Engineer: The target is a putative bacterial succinyl-CoA:3-ketoacid coenzyme A transferase subunit B: MIRAKKVNLTILGAMEVSENGDIANWKIPGKMVKGMGGAMDLVASADNIIVAMQHVNKAGESKLLPACTLPLTGVRCVKKIVTELAVLDVLPEGGFKLLERVPGVSVEEIKAATAGKLIIEGEIPEMVF

The starting binder is an antibody Fv: VH: QVQLVQSGAEVKKPGASVKVSCKASGYDFTKNLIHWVRQAPGQGLEWMGYINLKNGYRKYHQNFKDRVTMTRDTSISTAYMELSRLRSDDTAVYYCARAEYNPYYYTDMDYWGQGTTVTVSS VL: DIVMSQSPSSLSASVGDRVTITCKSSQSLYDKDVGKNALAWYQQKPGKSPKLLIYWADKLESGVPDRFSGSGSGTDFTLTISSLQPEDFATYYCQQSNDGYTFGQGTKLEIK

Folding the sequences together gives this model.
Amino acid sequence: MIRAKKVNLTILGAMEVSENGDIANWKIPGKMVKGMGGAMDLVASADNIIVAMQHVNKAGESKLLPACTLPLTGVRCVKKIVTELAVLDVLPEGGFKLLERVPGVSVEEIKAATAGKLIIEGEIPEMVF
Amino acid sequence: QVQLVQSGAEVKKPGASVKVSCKASGYDFTKNLIHWVRQAPGQGLEWMGYINLKNGYRKYHQNFKDRVTMTRDTSISTAYMELSRLRSDDTAVYYCARAEYNPYYYTDMDYWGQGTTVTVSS
Amino acid sequence: DIVMSQSPSSLSASVGDRVTITCKSSQSLYDKDVGKNALAWYQQKPGKSPKLLIYWADKLESGVPDRFSGSGSGTDFTLTISSLQPEDFATYYCQQSNDGYTFGQGTKLEIK
């Protein structure tokens, strides 16, 4: 489906994304070498990377961090993140810029769910479904 | 050893509120979830929500979102669940339960409090 | 909510019997972050708090006898007790933790 040299846009899952655009895409203990190898190939050849991921883990801990705690799949490569709470850009200078919120999700909930630097400029519209 | 000790039984009138406490001992309170689960007489288990004791993040079941508030006081290792606008069908045993979580390992509710009976009657 | 359906609702058995209880979910319980199914089994005796038996569908909780086992994946799960003991007569609940938390309605295991 996605071939690196003919696609300007790549959509990946992630375990963690940092405010500087690092990605850790390690999904299963003991299987990281297989999945990581494929994800690293896509990251190395993609122009624009969008991550679709959960904002918090099952314990409510943020997956959008100041710095990743897991082995990195890519460095400073993530441009946009879509979560169950929000749509965010990763700014070139660092930080998660909040673009849209899921209907019924407040900015305060997104602040509580985001451990990395969160940038809020003006009113944040709800996503249209 | 981990223990969860809940506050004592309560009798309330419809329209009142109840606040149940759950004191944890014997572990690092700030690294775990506290779930609240209730059980009406003769009925099954009903999940109400959780609070993350480290960061205060809360997730409530939709059925309780408008009436439940979960809080914690990490200085005394205690979690609280408050249910407002009580109705007779809120009569139940209310349990707190711990869950251990990290990205590679977790158990669901591995330690439970003894339960707090809340009776709502006129 | 992910709906959890247990079968049977009640069951009569004798000491020494092998017992199976099934649990079905309305959606897959595979947790891709952990690489396991987000399904737990609990035992509850009258007047007591529930006790965790199995997590990740097939992982035995510490201190639980090895006559208890869990199996299944995706949407279909089974709790097995290989040889019933007198202390095993209780109500059993499955619970998903993949999207929120939902308990099955319970299976009451009684003395035949």

Which site are we looking at?

Analyst: It spans the target's loop from Val56 to Lys63, helix residues Glu109, Ala112 and Ala113, and neighbours including Met15, Lys27, Ile28 and Leu85. All structures and binding effects here are computed, not measured. H: and L: mark the binder's heavy and light chains, target residues have no prefix, and numbering is sequential along each chain.

Engineer: Following H:Tyr50 to Asn and H:Tyr101 to His, how does binding compare with the start?

Analyst: The start has no reliable pose, so its contacts are unknown. The variant is predicted to bind worse. It cannot be placed reliably either, leaving the loss unexplained.

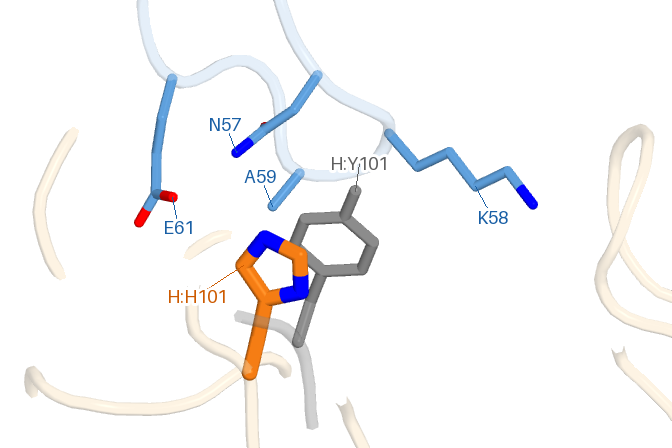
H:Tyr101 to His near Asn57, Lys58, Ala59 and Glu61, with the old side chain gray, the new one orange and target residues blue. Here and below, any dashes link polar atoms that lie close in one sampled model; a bond that most other predictions lack is treated as absent in the text.

Engineer: Consider H:Asn52 to Arg, L:Lys32 to Trp and L:Asp33 to Phe. Do they raise, lower or preserve binding?

Analyst: They lower predicted binding. The pose remains too uncertain to suggest why.

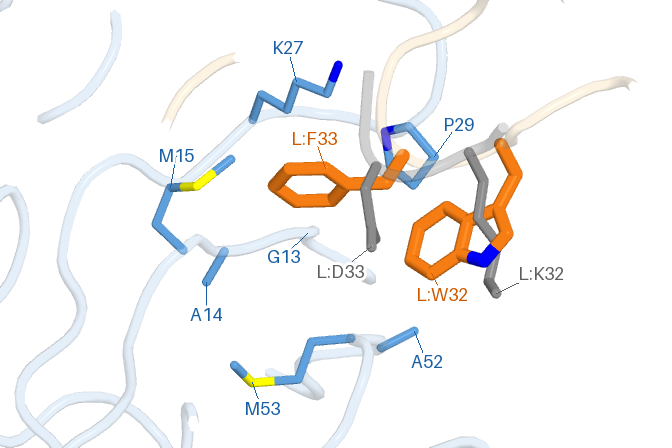
L:Asp33 to Phe and L:Lys32 to Trp near Met15 and Lys27, with the old binder laid onto the new pose.

Engineer: Can H:Ala99 to Leu with H:Tyr106 to Trp, both in CDR-H3, be regarded as beneficial?

Analyst: Yes, predicted binding improves, and this becomes the working design. H:Trp106 rests against Lys58, while H:Leu99 makes no lasting target contact. The broad indole may suit lysine's long hydrocarbon stem, though neither swap is tested alone.

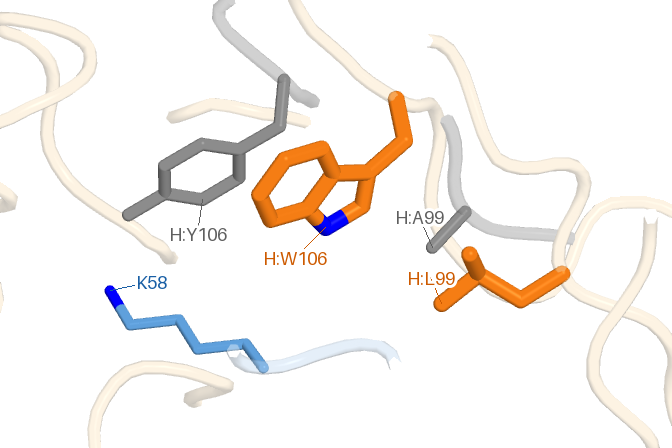
H:Tyr106 to Trp and H:Ala99 to Leu, shown with Lys58.

Engineer: How does binding compare after H:Leu33 to Ser and H:Tyr101 to Lys?

Analyst: H:Leu33 touches Ala59; H:Tyr101 lies against Asn57, Ala59 and Glu61, hydrogen-bonding to Asn57. The variant is predicted to bind far better, and both swaps are kept. H:Ser33 hydrogen-bonds to Ala59's backbone, and H:Lys101 forms a salt bridge with Glu61. H:Asn52, H:Asn55 and H:Leu99 gain contacts, while H:Tyr50 and L:Asn98 lose bonds to Lys58. A small polar side chain beside Ala59 may let the target loop seat better.

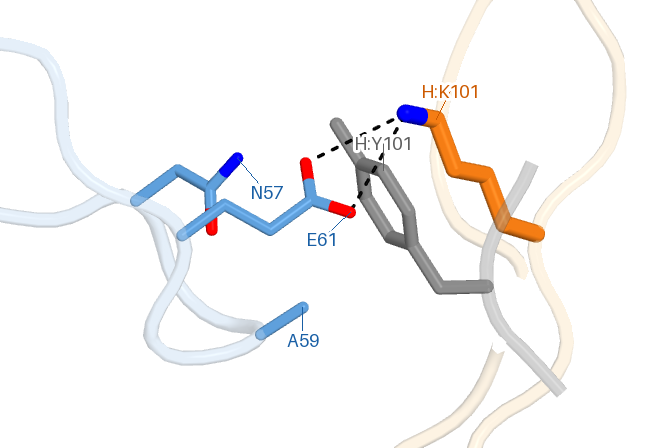
H:Tyr101 to Lys beside Asn57, Ala59 and Glu61.

Engineer: Take H:Asn52 to Tyr, H:Tyr57 to Lys and L:Asp33 to Glu. Does binding rise, fall or hold?

Analyst: H:Asn52 bonds to Ala59's backbone, H:Tyr57 covers Val56, Gly60, Leu85, Ala112 and Ala113, and L:Asp33 pairs with Lys63. Predicted binding falls sharply, and no dependable pose remains. Lysine plausibly suits that nonpolar patch poorly, but any of the swaps could contribute.

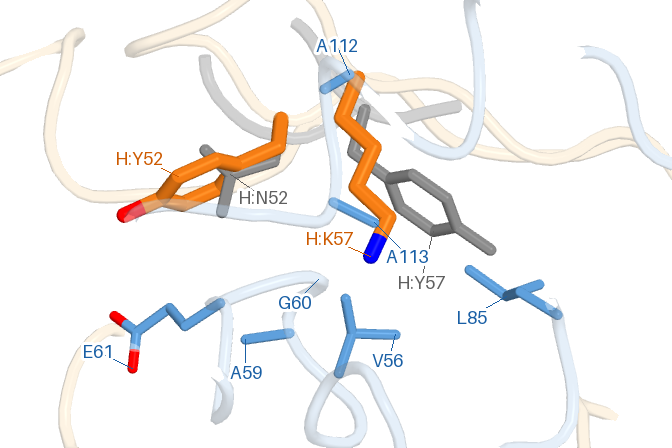
H:Tyr57 to Lys and H:Asn52 to Tyr near Val56, Ala59 and Ala112, with the variant laid onto the earlier pose.

Engineer: Is H:Leu99 to Glu with L:Asp33 to Tyr beneficial?

Analyst: The leucine touches Ala59, and the aspartate pairs with Lys63. Replacing them is predicted to be very detrimental. The pose becomes uncertain, perhaps because a charge replaces a nonpolar contact while Lys63 loses its partner.

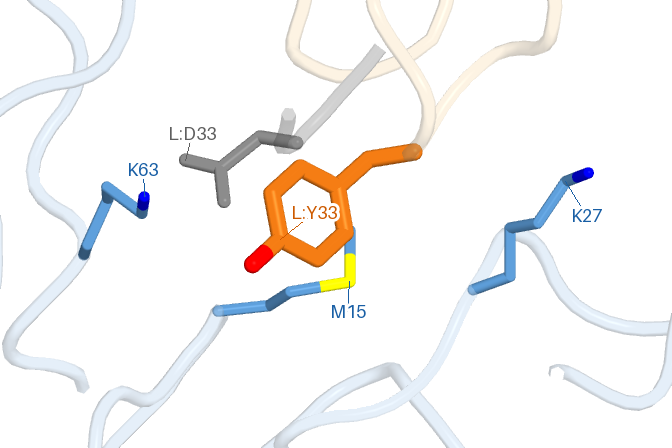
L:Asp33 to Tyr with Met15, Lys27 and Lys63.

Engineer: Following H:Asn55 to Arg and H:Arg58 to Asp in CDR-H2, how does the binder compare?

Analyst: H:Asn55 bonds to the backbones of Gly60 and Ala112; H:Arg58 grazes Glu109. Modelled binding is far worse. H:Arg55 bonds to the backbones of Lys111, Ala112 and Thr114 and touches Ala115, H:Asp58 has no stable partner, and L:Ser97 stops packing against Lys58. The short asparagine may matter because it ties the target's loop and helix together.

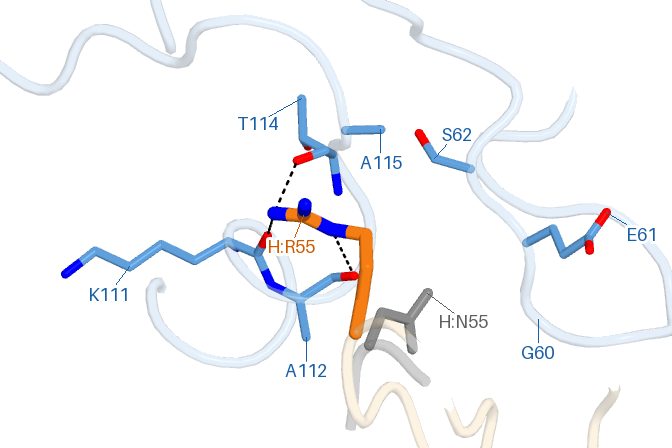
H:Asn55 to Arg near Gly60, Lys111, Ala112 and Thr114.

Engineer: Consider H:Asn32 to Arg, H:Asn102 to Glu and L:Val34 to Asp. What happens to binding?

Analyst: Neither asparagine holds the target, and L:Val34 only brushes Lys27. The swaps raise predicted binding and join the working design. L:Asp34 forms a salt bridge with Lys27, while the new heavy-chain residues stay unengaged. H:Tyr105 gains packing with Lys27 and L:Tyr101 with Lys58, although H:Lys101 loses Glu61 and L:Ser97 its Lys58 packing. The new charge pair is a plausible cause, but is not isolated.

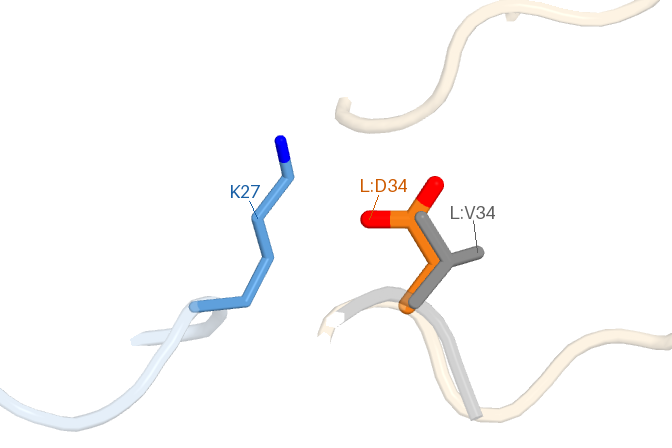
L:Val34 to Asp beside Lys27.

Engineer: Can H:Tyr57 to His with L:Tyr101 to Gln be counted as helpful?

Analyst: H:Tyr57 covers Val56, Gly60, Ala112 and Ala113; L:Tyr101 lies against Lys58 and bonds to its backbone. The change is predicted to be strongly detrimental. Histidine misses Gly60 and glutamine disengages, suggesting these positions need the reach and surface of a larger ring.

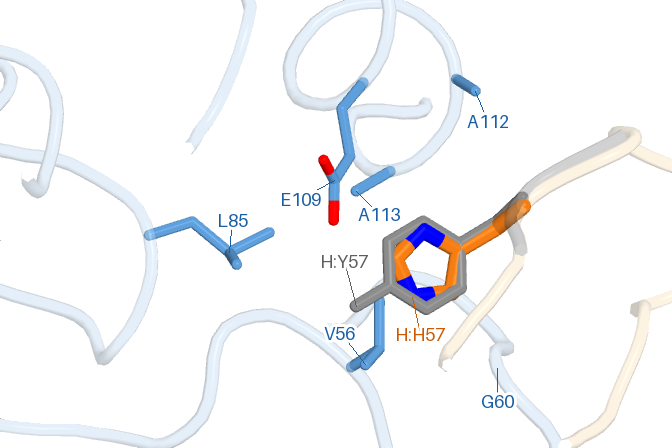
H:Tyr57 to His near Val56, Gly60, Ala112 and Ala113.

Engineer: After H:Leu99 to Ile and H:Tyr105 to Leu, how does the variant compare with the working design?

Analyst: H:Leu99 sits against Lys58 and Ala59, and H:Tyr105 against Lys27 and Ile28. Binding is expected to be worse. Isoleucine only skims its partners, H:Leu105 keeps just Lys27, and L:Tyr101 loses its Lys58 packing. The looser fit apparently outweighs a restored salt bridge between H:Lys101 and Glu61.

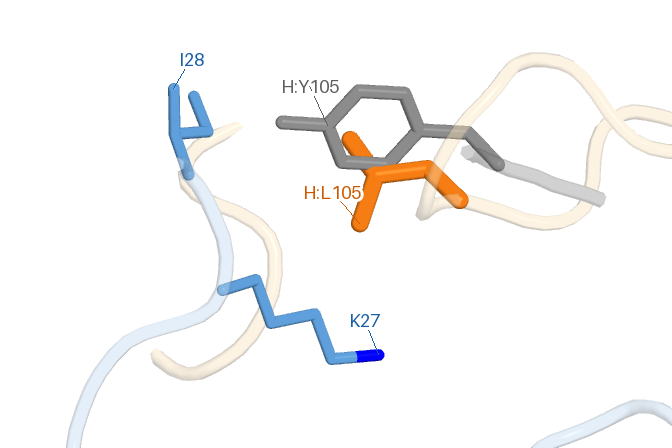
H:Tyr105 to Leu beside Lys27 and Ile28.

Engineer: Do H:Tyr50 to Ser, H:Trp106 to Tyr and L:Asp33 to Phe raise, lower or preserve binding?

Analyst: H:Tyr50 holds Ala59 and Gly60, H:Trp106 spans Lys58, Ala59 and Glu61, and L:Asp33 meets Met15 and Lys63. The swaps greatly lower computed binding. H:Tyr106 keeps tryptophan's partners, but H:Ser50 loses contact, L:Phe33 retains only Met15, and H:Ser33 loses its backbone bond. That points more toward the lost H:Tyr50 ring and Lys63 salt bridge than toward H:Tyr106.

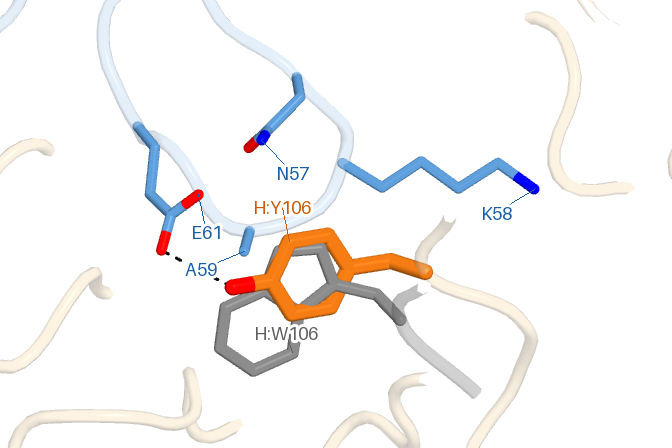
H:Trp106 to Tyr with Asn57, Lys58, Ala59 and Glu61.

Engineer: Is there a benefit from H:Leu99 to Trp and H:Tyr104 to Trp?

Analyst: The leucine contacts Lys58 and Ala59, and the tyrosine Ile28. No, the predicted effect is a large loss. H:Trp99 keeps those partners, but H:Trp104 leaves Ile28, H:Tyr105 leaves Lys27, and H:Trp106 loses its Ala59 packing and Glu61 bond. Extra bulk may displace CDR-H3, despite new light-chain bonds to Lys58.

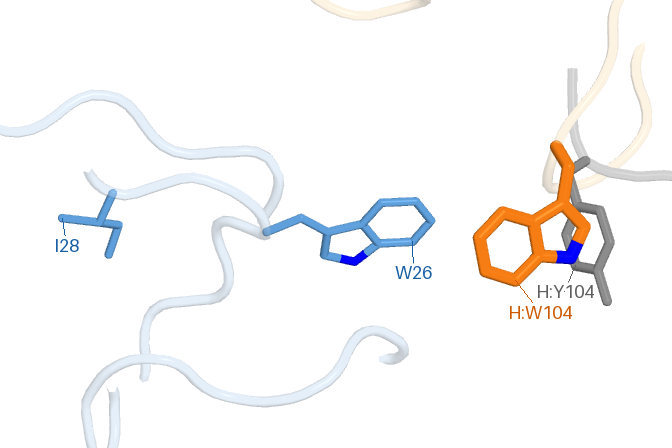
H:Tyr104 to Trp near Trp26 and Ile28.

Engineer: Following H:Asn52 to His and L:Ser97 to Gln, how does binding compare?

Analyst: H:Asn52 bonds to Ala59's backbone and touches Gly60; L:Ser97 hydrogen-bonds to Lys58. Predicted binding is far worse. Histidine meets Gly60 and Glu61 without the backbone bond, and glutamine hardly reaches Lys58. H:Trp106, H:Thr107 and H:Asp108 also lose polar contacts. New salt bridges from H:Lys101 and L:Asp31 seemingly cannot compensate.

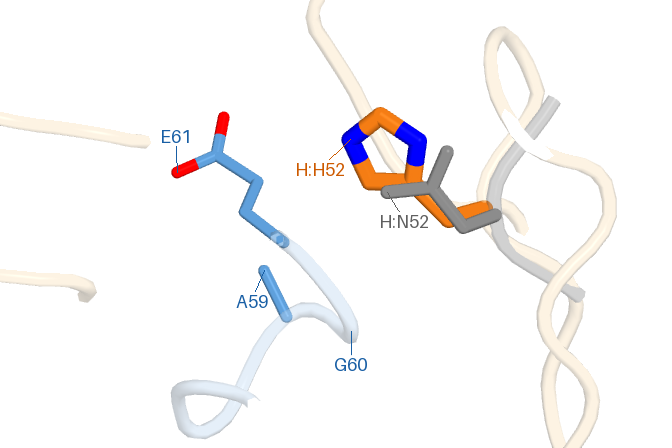
H:Asn52 to His beside Ala59, Gly60 and Glu61.

Engineer: Consider H:Asn52 to Tyr with L:Asp34 to Gln. Does binding rise, fall or hold?

Analyst: The asparagine holds Ala59's backbone, and the aspartate pairs with Lys27. Modelled binding falls. Tyrosine lies along Ala59 to Glu61 and bonds to Glu61, while glutamine merely grazes Lys58. H:Ser33 also loses its Ala59 bond. Added packing seems a poor trade for the Ala59 backbone bonds and the Lys27 salt bridge.

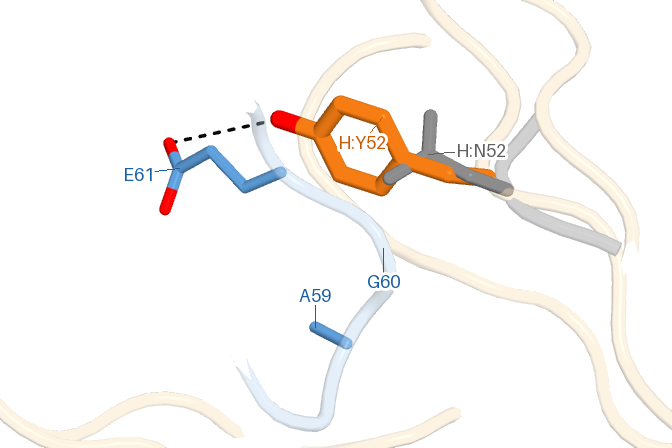
H:Asn52 to Tyr beside Ala59, Gly60 and Glu61.

Engineer: Can H:Tyr104 to Glu, H:Tyr105 to Val and L:Ser97 to Gln be regarded as beneficial?

Analyst: Both tyrosines touch Ile28, H:Tyr105 also meets Lys27, and the serine bonds to Lys58. No, predicted binding is about the same, so the working design stays. Glutamate and valine only brush Lys27. Lys58 loses H:Thr107 and H:Asp108 but gains packing from L:Gln97 and a salt bridge with L:Asp34, which may compensate. Since L:Gln97 is tolerated here, H:His52 looks the likelier cause of their earlier joint loss.

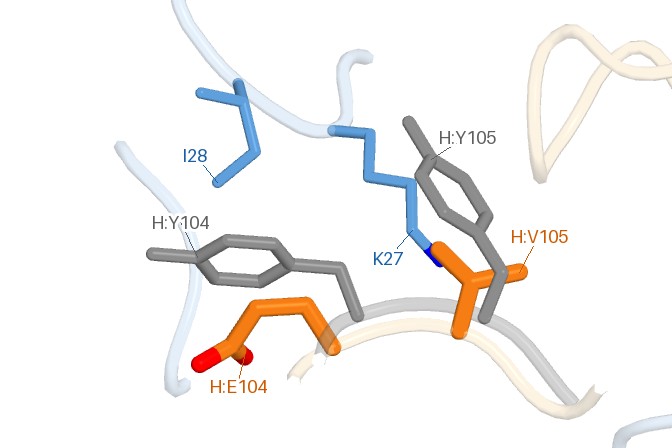
H:Tyr104 to Glu and H:Tyr105 to Val near Lys27 and Ile28.

Engineer: How does the binder fare after H:Ser33 to Ile, H:Lys101 to Gly and L:Ser97 to Asp?

Analyst: H:Ser33 bonds to Ala59's backbone and L:Ser97 to Lys58; H:Lys101 has no steady partner. Binding is predicted to be far worse. Isoleucine touches Ala59 without bonding, and glycine stays unengaged. L:Asp97 pairs with Lys58, but H:Asp108 lets go. The missing backbone bond or a floppier CDR-H3 could be responsible.

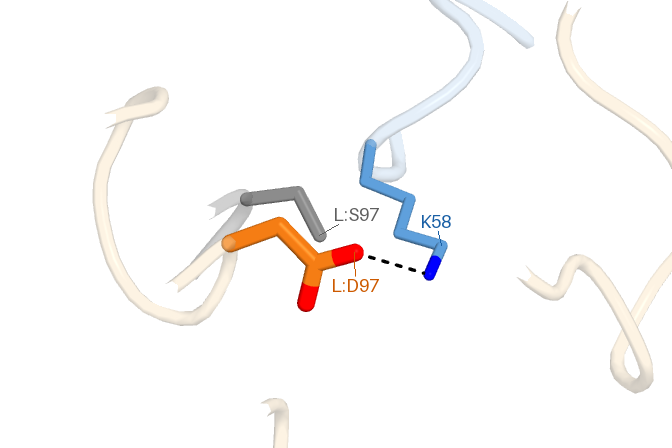
L:Ser97 to Asp beside Lys58.

Engineer: Take H:Tyr57 to Trp and L:Tyr101 to Glu. Do they raise, lower or preserve binding?

Analyst: H:Tyr57 spans Val56, Gly60 and the helix alanines, while L:Tyr101 holds Lys58. The swaps lower predicted binding. Tryptophan gains Leu85 and Glu109 but loses Ala112, and glutamate does not hold Lys58 despite its opposite charge. Losing the light-chain ring may be the main cost.

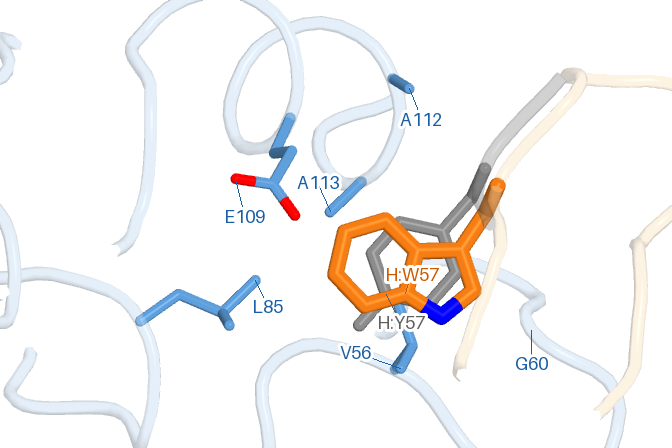
H:Tyr57 to Trp near Val56, Leu85, Glu109 and Ala112.

Engineer: Which design is best overall?

Analyst: The one carrying H:Asn32 to Arg, H:Leu33 to Ser, H:Ala99 to Leu, H:Tyr101 to Lys, H:Asn102 to Glu, H:Tyr106 to Trp and L:Val34 to Asp. It has a confidently modelled interface and is predicted to bind far better than the start: VH: QVQLVQSGAEVKKPGASVKVSCKASGYDFTKRSIHWVRQAPGQGLEWMGYINLKNGYRKYHQNFKDRVTMTRDTSISTAYMELSRLRSDDTAVYYCARLEKEPYYWTDMDYWGQGTTVTVSS VL: DIVMSQSPSSLSASVGDRVTITCKSSQSLYDKDDGKNALAWYQQKPGKSPKLLIYWADKLESGVPDRFSGSGSGTDFTLTISSLQPEDFATYYCQQSNDGYTFGQGTKLEIK

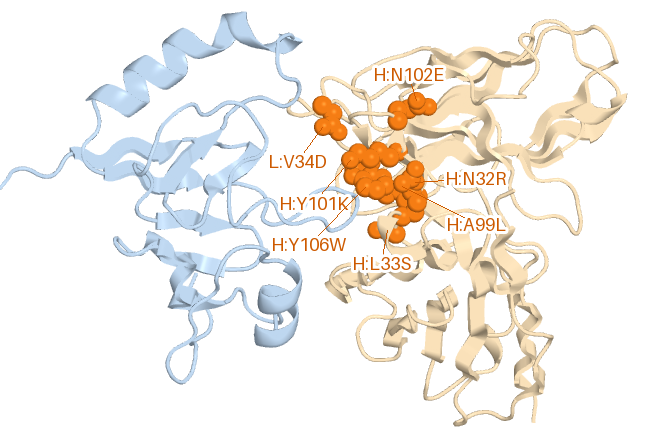
The whole final complex, with the target pale blue, the binder pale orange and side chains that differ from the start as orange spheres.

Engineer: What does this target want from a binder?

Analyst: The swaps come in groups, so individual preferences are inferred. The predictions favor small polar side chains at H:Ser33, H:Asn52 and H:Asn55, bonding to the backbone of Ala59, Gly60 and Ala112. Around the Lys58 loop they favor H:Leu99 and aromatic rings at H:Tyr50, H:Trp106 and L:Tyr101, with H:Tyr57 covering the nonpolar patch between loop and helix. Acids suit the target's lysines: L:Asp33 for Lys63, L:Asp34 for Lys27 and H:Asp108 for Lys58, though that last pairing appears replaceable, as do H:Tyr104 and H:Tyr105.

They disfavor enlarging the backbone-binding residues, reshaping or charging H:Leu99, removing the rings of H:Tyr50, H:Tyr57 or L:Tyr101, and replacing L:Asp33 or L:Asp34. An extra salt bridge is not expected to make up for a poorer fit around Ala59 and Gly60.